The target is a Cupin 2 conserved barrel domain-containing protein from bacteria.

Target sequence: MYVQKLPPNFSFEKVGIKGKRFPKINNQKSGFSIIETENGHKTRILENKCDFYYYILSGSGKFEIDGLEESCTNGDLVIIPAGKHFQYFGKLKMLLISTPPWYVEQETTLK

Starting minibinder sequence: GRPLSEEERERLADFREEAERAARGIRRVRRMLRQGEATPEDVAQQTRNARNEIQAFFEELSSRFDNPQLRAEMRAIIARYLG

A model of the two together, with the target as the first chain:
Amino acid sequence: MYVQKLPPNFSFEKVGIKGKRFPKINNQKSGFSIIETENGHKTRILENKCDFYYYILSGSGKFEIDGLEESCTNGDLVIIPAGKHFQYFGKLKMLLISTPPWYVEQETTLK
Amino acid sequence: GRPLSEEERERLADFREEAERAARGIRRVRRMLRQGEATPEDVAQQTRNARNEIQAFFEELSSRFDNPQLRAEMRAIIARYLG
């Protein structure tokens, strides 16, 4: 099995965003989610273990990354290395790729 | 039902791993509730989100393989880890 269908339901909804997480199969080295938001992520994000990549599927907005602000629109790739503080704003639909795979238990462990 | 193929066994192992992780996530939020670091709504939301995620995976595999034995094994995993 090498093709996964888009999940029909959101698997999480928090801090102004909704996500559809593709399950991990075949010991894959990256995690994949579709993220939707009307106004962006309500808090600043710090992820220390995973690189995050956001490919903008539709919409426009901006990312603040380590104090630098850059606009984005559909077709753009946003690259956030592990350890960078960031936040995003705007009405966006994005493919989030995390390397290695990001898990919700990491979020509660990283405090 | 028919015996599981090699691929169906591999997907069942993936399904079990995801269900176990989802269960650990729920237990973690419940622990946070006991420690005053989460609300009852946080637990309810985490539980609902975990069940929706695993149900979607169940439906994808069920439509892909159309094997009653695989569905039965996945339902047993759901009952064991997510109630």

All structures here are computed, so every effect on binding drawn from them is a prediction rather than a measurement.

The first round makes two replacements in the binder's first helix, R11T and R24N. In the starting design, R11 rests against target M1 and hydrogen-bonds to target N26, while R24 forms a salt bridge with target E105. The pair is predicted to be deleterious, and the starting design is retained. The variant cannot be placed reliably on the target. Two short, neutral side chains probably lack the reach of the arginines, although their effects cannot be separated.

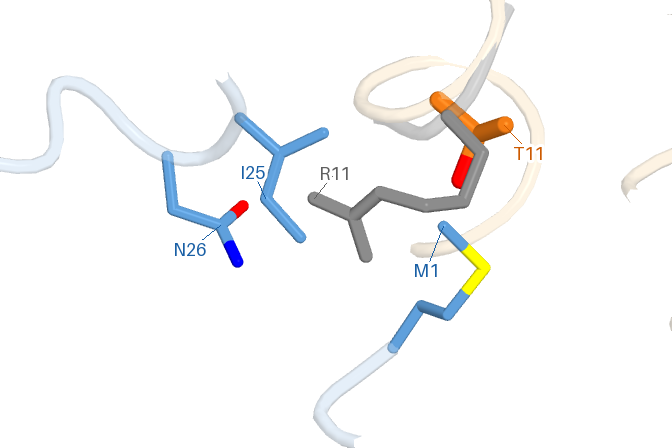
Binder replacement R11T near target M1, I25 and N26, with the old side chain in gray, the new one in orange and target residues in blue. Dashes in these pictures mark polar contacts in a single prediction; a bond that most other predictions lack is treated as absent in the text.

The second round changes the binder's salt-bridge partner for target E105 on its own, through R24M. This is predicted to be damaging. No dependable arrangement of the complex emerges, but because methionine keeps much of arginine's length and none of its charge, the result suggests that the charge matters here.

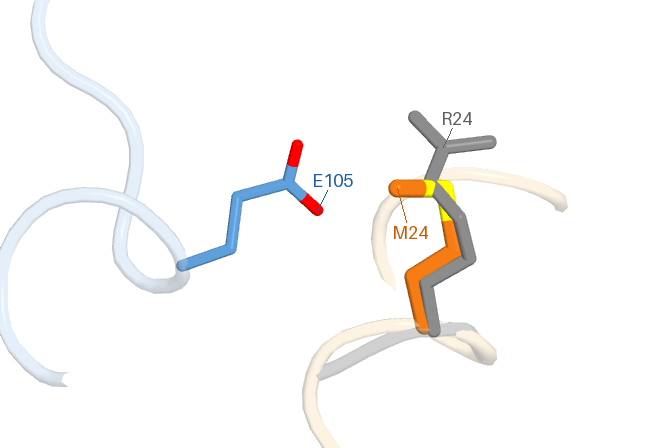
R24M beside target E105, with the variant laid onto the earlier design's pose.

In the second helix, E53D shortens a glutamate that lies against target S11 and pairs with target R21. The replacement is predicted to be deleterious, and the binder's position becomes uncertain. Aspartate carries the same charge with one fewer methylene group, so charge alone appears insufficient without the length to reach the target.

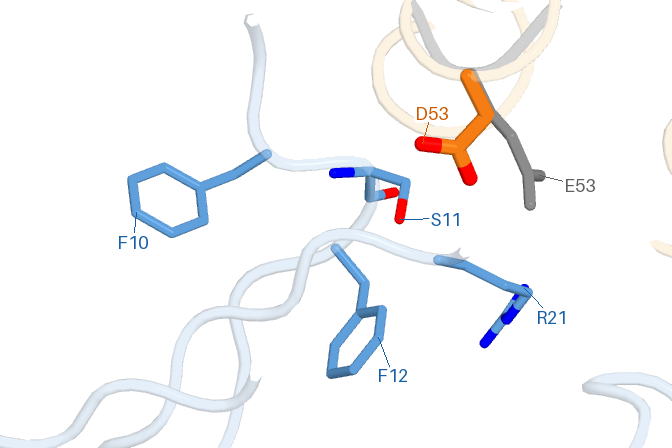
E53D superimposed on the earlier pose, with target F10, S11, F12 and R21.

Round four introduces N49S, where the binder's asparagine sits against target S11 and F12. The predicted effect is damaging. There is no trustworthy model of the new contacts, though serine may simply be too small to cover this stretch of target strand.

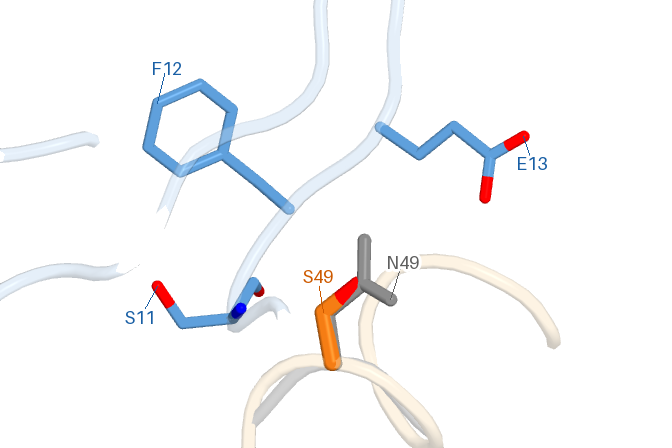
N49S overlaid on the earlier pose, next to target S11, F12 and E13.

Binder R64, late in the second helix, only grazes target M1, and round five makes the replacement R64L. Leucine is predicted to be deleterious and leaves the binding geometry unresolved. So slight an original contact does not explain the result.

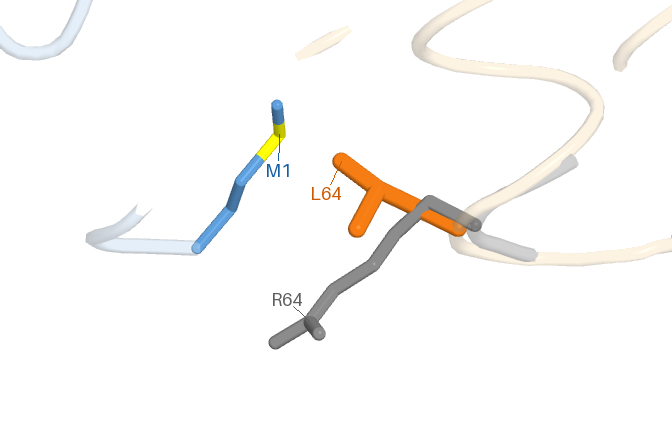
R64L and target M1, shown in the earlier design's pose.

Round six returns to the binder glutamate that meets target S11 and R21, this time with E53T. The replacement is predicted to be damaging, and no reliable complex is obtained. Threonine is short, uncharged and branched close to the backbone, so it may both fall short of the target and sit less comfortably in a helix.

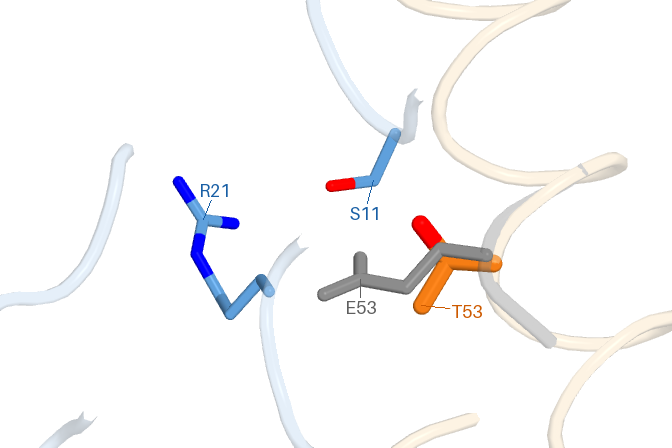
E53T placed on the earlier pose, alongside target S11 and R21.

N49Q and F57L come together in round seven. Binder N49 contacts target S11 and F12, and the ring of binder F57 lies on target P23 and I25. In combination they are predicted to be deleterious. The variant has no well-defined placement; a longer amide might fit the strand poorly, or leucine might cover less of the nonpolar patch, but neither can be singled out.

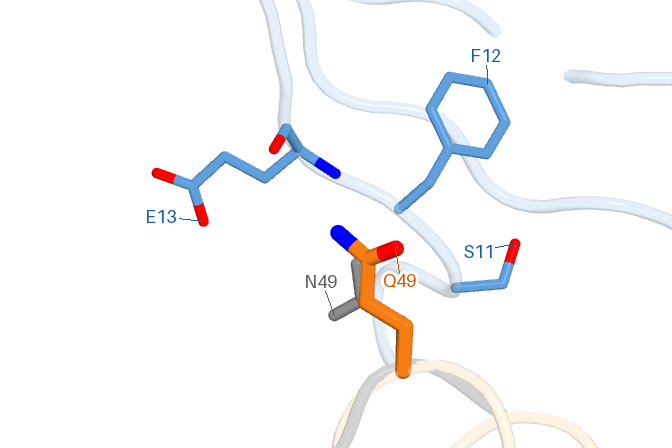
N49Q superimposed on the earlier pose, with target S11, F12 and E13.

Round eight combines A56M, at an alanine that brushes target P8, with F65W, at a phenylalanine resting on target M1. The pair is predicted to be damaging, so the starting sequence remains the best design so far. Both side chains grow and either could crowd the interface, although without a credible model of the complex this is conjecture.

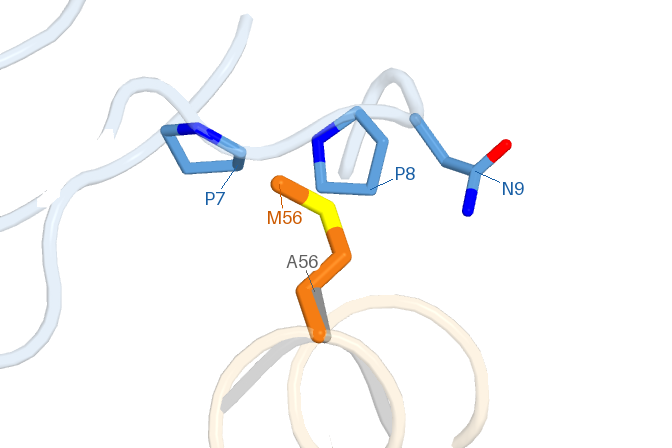
A56M overlaid on the earlier pose, near target P7, P8 and N9.

In round nine, E60Q alters a binder glutamate that touches target M1 and K5 and hydrogen-bonds to the K5 backbone. The replacement is predicted to be beneficial and is carried forward. Q60 keeps the M1 contact and the backbone bond, and now lies against target Q4 instead of K5, forming a hydrogen bond there too. An amide can both donate and accept hydrogen bonds, which probably suits this segment better than a carboxylate of similar size.

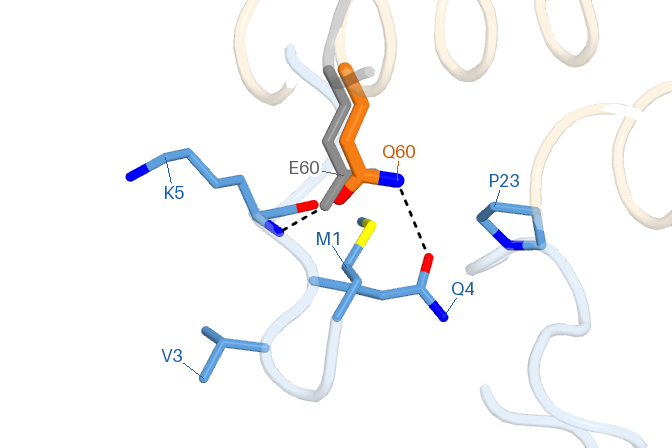
E60Q among target M1, V3, Q4, K5 and P23.

Round ten adds A56N and R75L to that design. Binder A56 makes only glancing contact with target P7 and P8, and R75, in the third helix, has no persistent target contact. Together they are predicted to be advantageous, and both enter the best design so far. N56 settles against target P7, P8 and N9, hydrogen-bonding to both the backbone and the side chain of N9, whereas L75 still lacks a steady partner. Elsewhere, binder M32 and D42 reach target L110, binder E18 moves its packing from target P23 to K24, and binder E17 and E18 lose their salt bridges to target K24 and R21, respectively. The bonds to the loop are the likeliest source of the gain, but A56N is not tested alone.

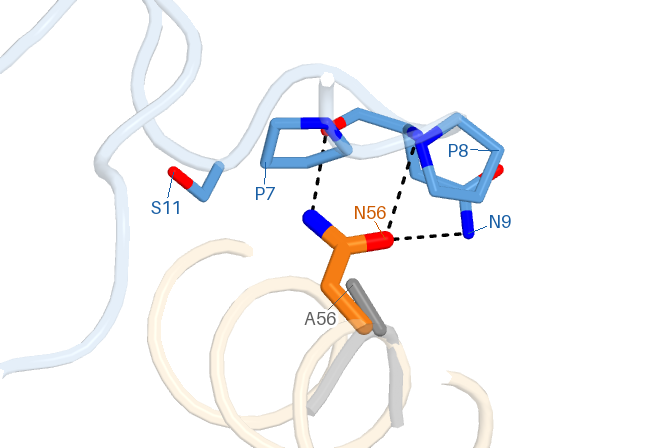
A56N with target P7, P8, N9 and S11.

Round eleven replaces two binder arginines through R11A and R21E. R11 engages target M1 and N26, while binder R21 leans on target Y103 and forms a salt bridge with target E105. The combination is predicted to be strongly deleterious and is discarded. A11 has no lasting contact, and E21 keeps Y103 but not the salt bridge. The binder also shifts, losing the packing of E7 on target M1, that of M32 on target L110, and the bridge from R24 to target E105. Both the missing R11 anchor and repulsion between E21 and target E105 could contribute.

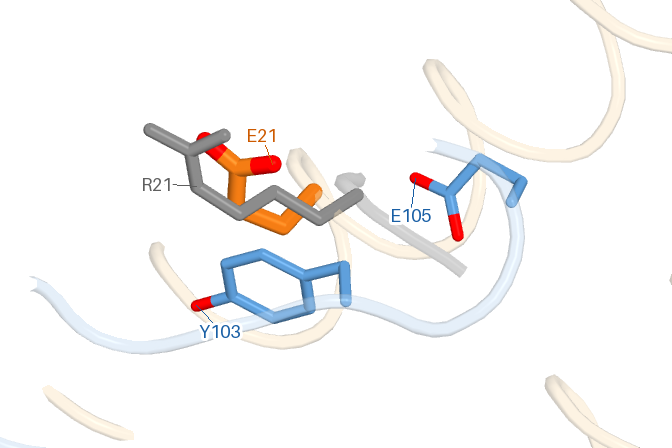
Binder replacement R21E beside target Y103 and E105.

E7A and D42R follow in round twelve. Binder E7 touches target M1 and hydrogen-bonds to its backbone, and binder D42 rests on target L110. The predicted effect is severely damaging. A7 no longer holds the target, R42 merely skims target E107, and the binder moves, giving up the packing of E18 on target K24 and M32 on target L110, along with the R24 salt bridge. Either the lost hold on the target's N-terminus or the charge reversal might cause this displacement.

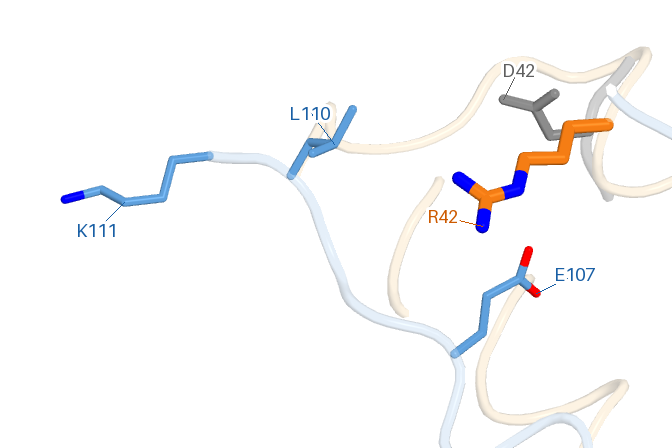
D42R near target E107, L110 and K111.

Round thirteen makes the replacement E53M, at the binder glutamate that contacts target S11 and bridges to target R21. Methionine is predicted to be advantageous and joins the best design so far. Although it cannot form the salt bridge, it lies against target S11, R21 and P23. Binder E18 now pairs with target R21 and moves its packing from K24 back to P23, binder E17 regains its bridge to target K24, and the contacts with target L110 disappear. The site seems to reward a long, nonpolar side chain, which aspartate and threonine do not supply, while E18 can satisfy the nearby charge.

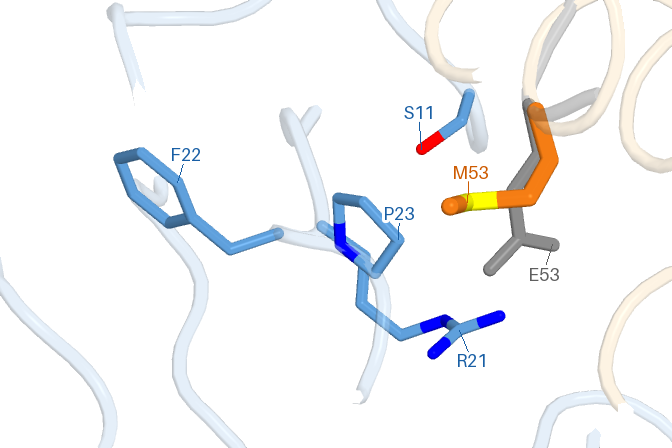
E53M with target S11, R21, F22 and P23.

In round fourteen, N52I replaces a binder asparagine that touches target N9 and hydrogen-bonds to the backbone of target F10. This is predicted to be deleterious. I52 contacts target N9 and S11 but cannot make the hydrogen bond, and binder R28 loses its bond to the backbone of target E105. The added nonpolar contact apparently fails to repay these polar losses.

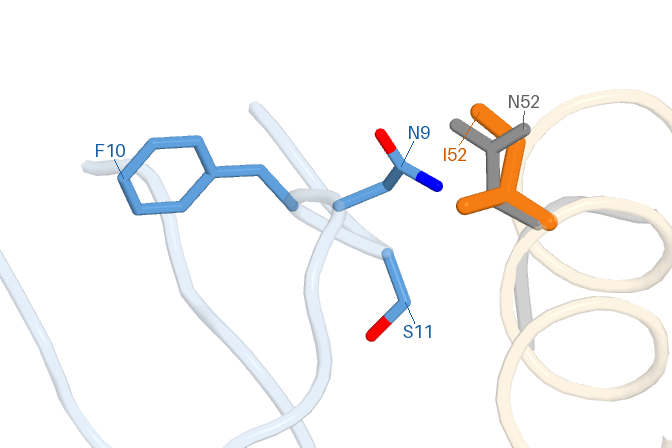
N52I alongside target N9, F10 and S11.

Round fifteen applies F57H to the binder ring that covers target P23 and I25. Histidine is predicted to be highly damaging. It retains only P23, and although binder F65 gains contact with target M1, binder E18 loses both its contact with P23 and its bond to the target K24 backbone. A smaller, more polar ring probably matches this hydrophobic patch poorly, a reading compatible with the earlier variant containing F57L.

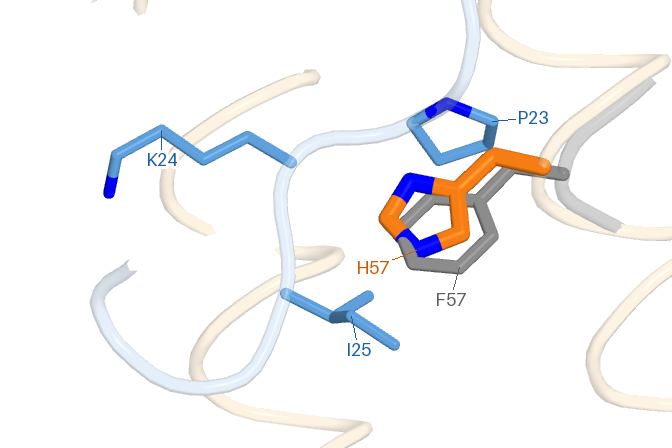
F57H next to target P23, K24 and I25.

The replacement in round sixteen is E18Y. At this stage binder E18 forms a salt bridge with target R21, rests on P23 and hydrogen-bonds to the K24 backbone. A strongly deleterious effect is predicted. Y18 preserves only the P23 contact. In the second helix, binder N49 loses target S11, and binder N52 exchanges its interactions with target N9 and F10 for contact with S11. A bulky, neutral ring seems unable to stand in for a carboxylate that serves two polar partners.

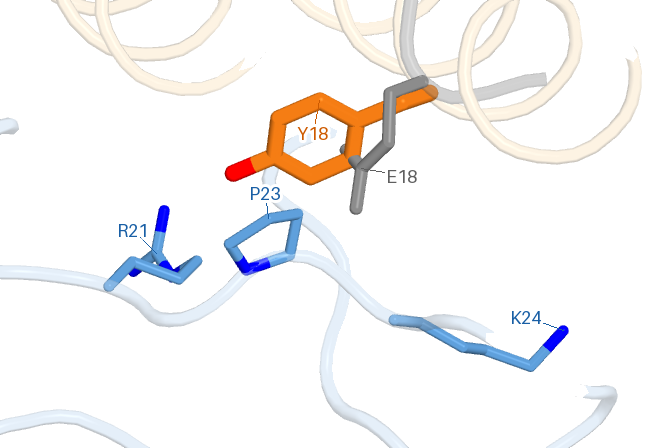
E18Y with target R21, P23 and K24.

Round seventeen introduces M53Q, where the binder's methionine lies across target S11, R21 and P23. The replacement is predicted to be severely damaging, and the binder can no longer be positioned with confidence. Glutamine is about as long as methionine, so length alone appears inadequate: it offers neither methionine's nonpolar tip nor the charge of the original glutamate.

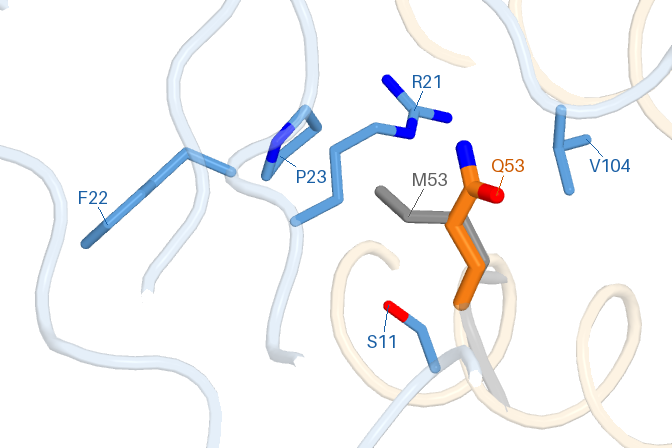
M53Q laid onto the earlier pose, among target S11, R21, F22, P23 and V104.

Round eighteen pairs Q45E with N56A. Binder Q45 contacts target E13, and N56 sits along target P7, P8 and N9, hydrogen-bonded to N9. The pair is predicted to be highly deleterious. E45 now meets target K14, A56 scarcely reaches the prolines, and binder N52 loses target N9, while binder F65 picks up target M1. The result fits an important role for N56, but placing a negative charge near target E13 may also be costly.

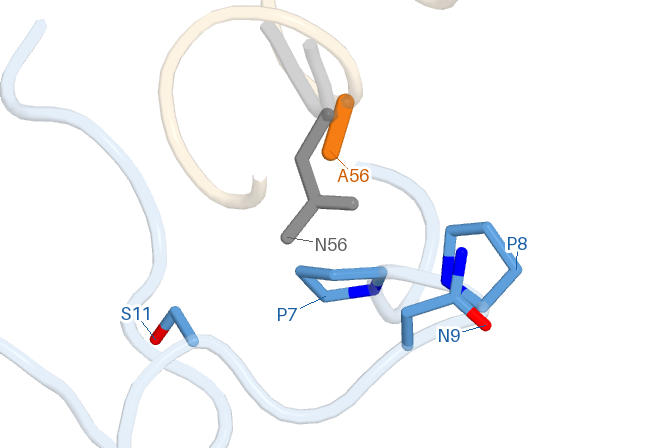
N56A beside target P7, P8, N9 and S11.

In round nineteen, E7R reverses the charge of a binder residue that hydrogen-bonds to the backbone of target M1. Arginine is predicted to be damaging. It loses the bond and only brushes M1, plausibly because the target's N-terminus is better met by an acidic hydrogen-bond acceptor.

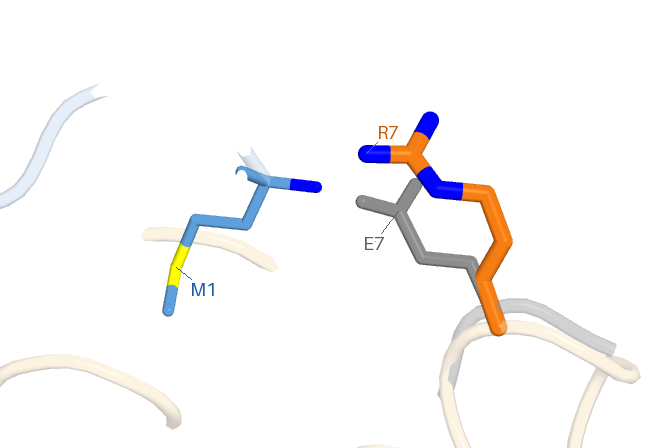
E7R near target M1.

The best design overall is that of round thirteen, which carries E53M, A56N, E60Q and R75L. Together these replacements are predicted to be strongly beneficial relative to the start, although the modelled interface is only moderately certain.

Final minibinder sequence: GRPLSEEERERLADFREEAERAARGIRRVRRMLRQGEATPEDVAQQTRNARNMIQNFFEQLSSRFDNPQLRAEMLAIIARYLG

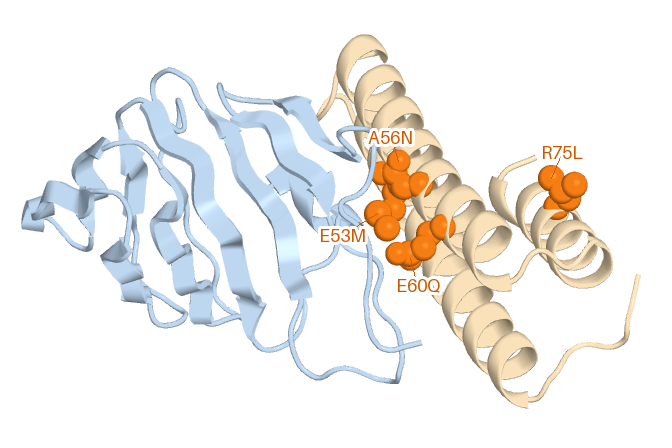
The whole final complex, with the target in pale blue, the binder in pale orange and the side chains that differ from the start as orange spheres.

The predictions favor a binder whose first two helices present a nonpolar center surrounded by well-placed polar groups. At the center, position 53 does best with methionine against target S11, R21 and P23, and position 57 with phenylalanine over target P23 and I25. Beside them, glutamate at binder position 18 links target R21 with the K24 backbone. Along the target's N-terminal loop and the strand that follows, amides are favored: binder Q60 at target Q4 and K5, N52 at target N9 and F10, N49 at target S11 and F12 and, on evidence from paired replacements only, N56 at target P7 to N9.

Toward the edges, the predictions favor an acidic residue at binder position 7 for target M1, and the retention of binder R24 and R64, although the R24 salt bridge is absent from the final model. Binder R11, facing target M1 and N26, and binder R21, facing target Y103 and E105, also appear worth keeping, though neither is changed alone. Disfavored changes include short or neutral polar side chains at position 53, a polar ring at 57, charge reversal at 7, and the exchange of side chains that bond to the target's backbone for ones that mainly add bulk or nonpolar surface.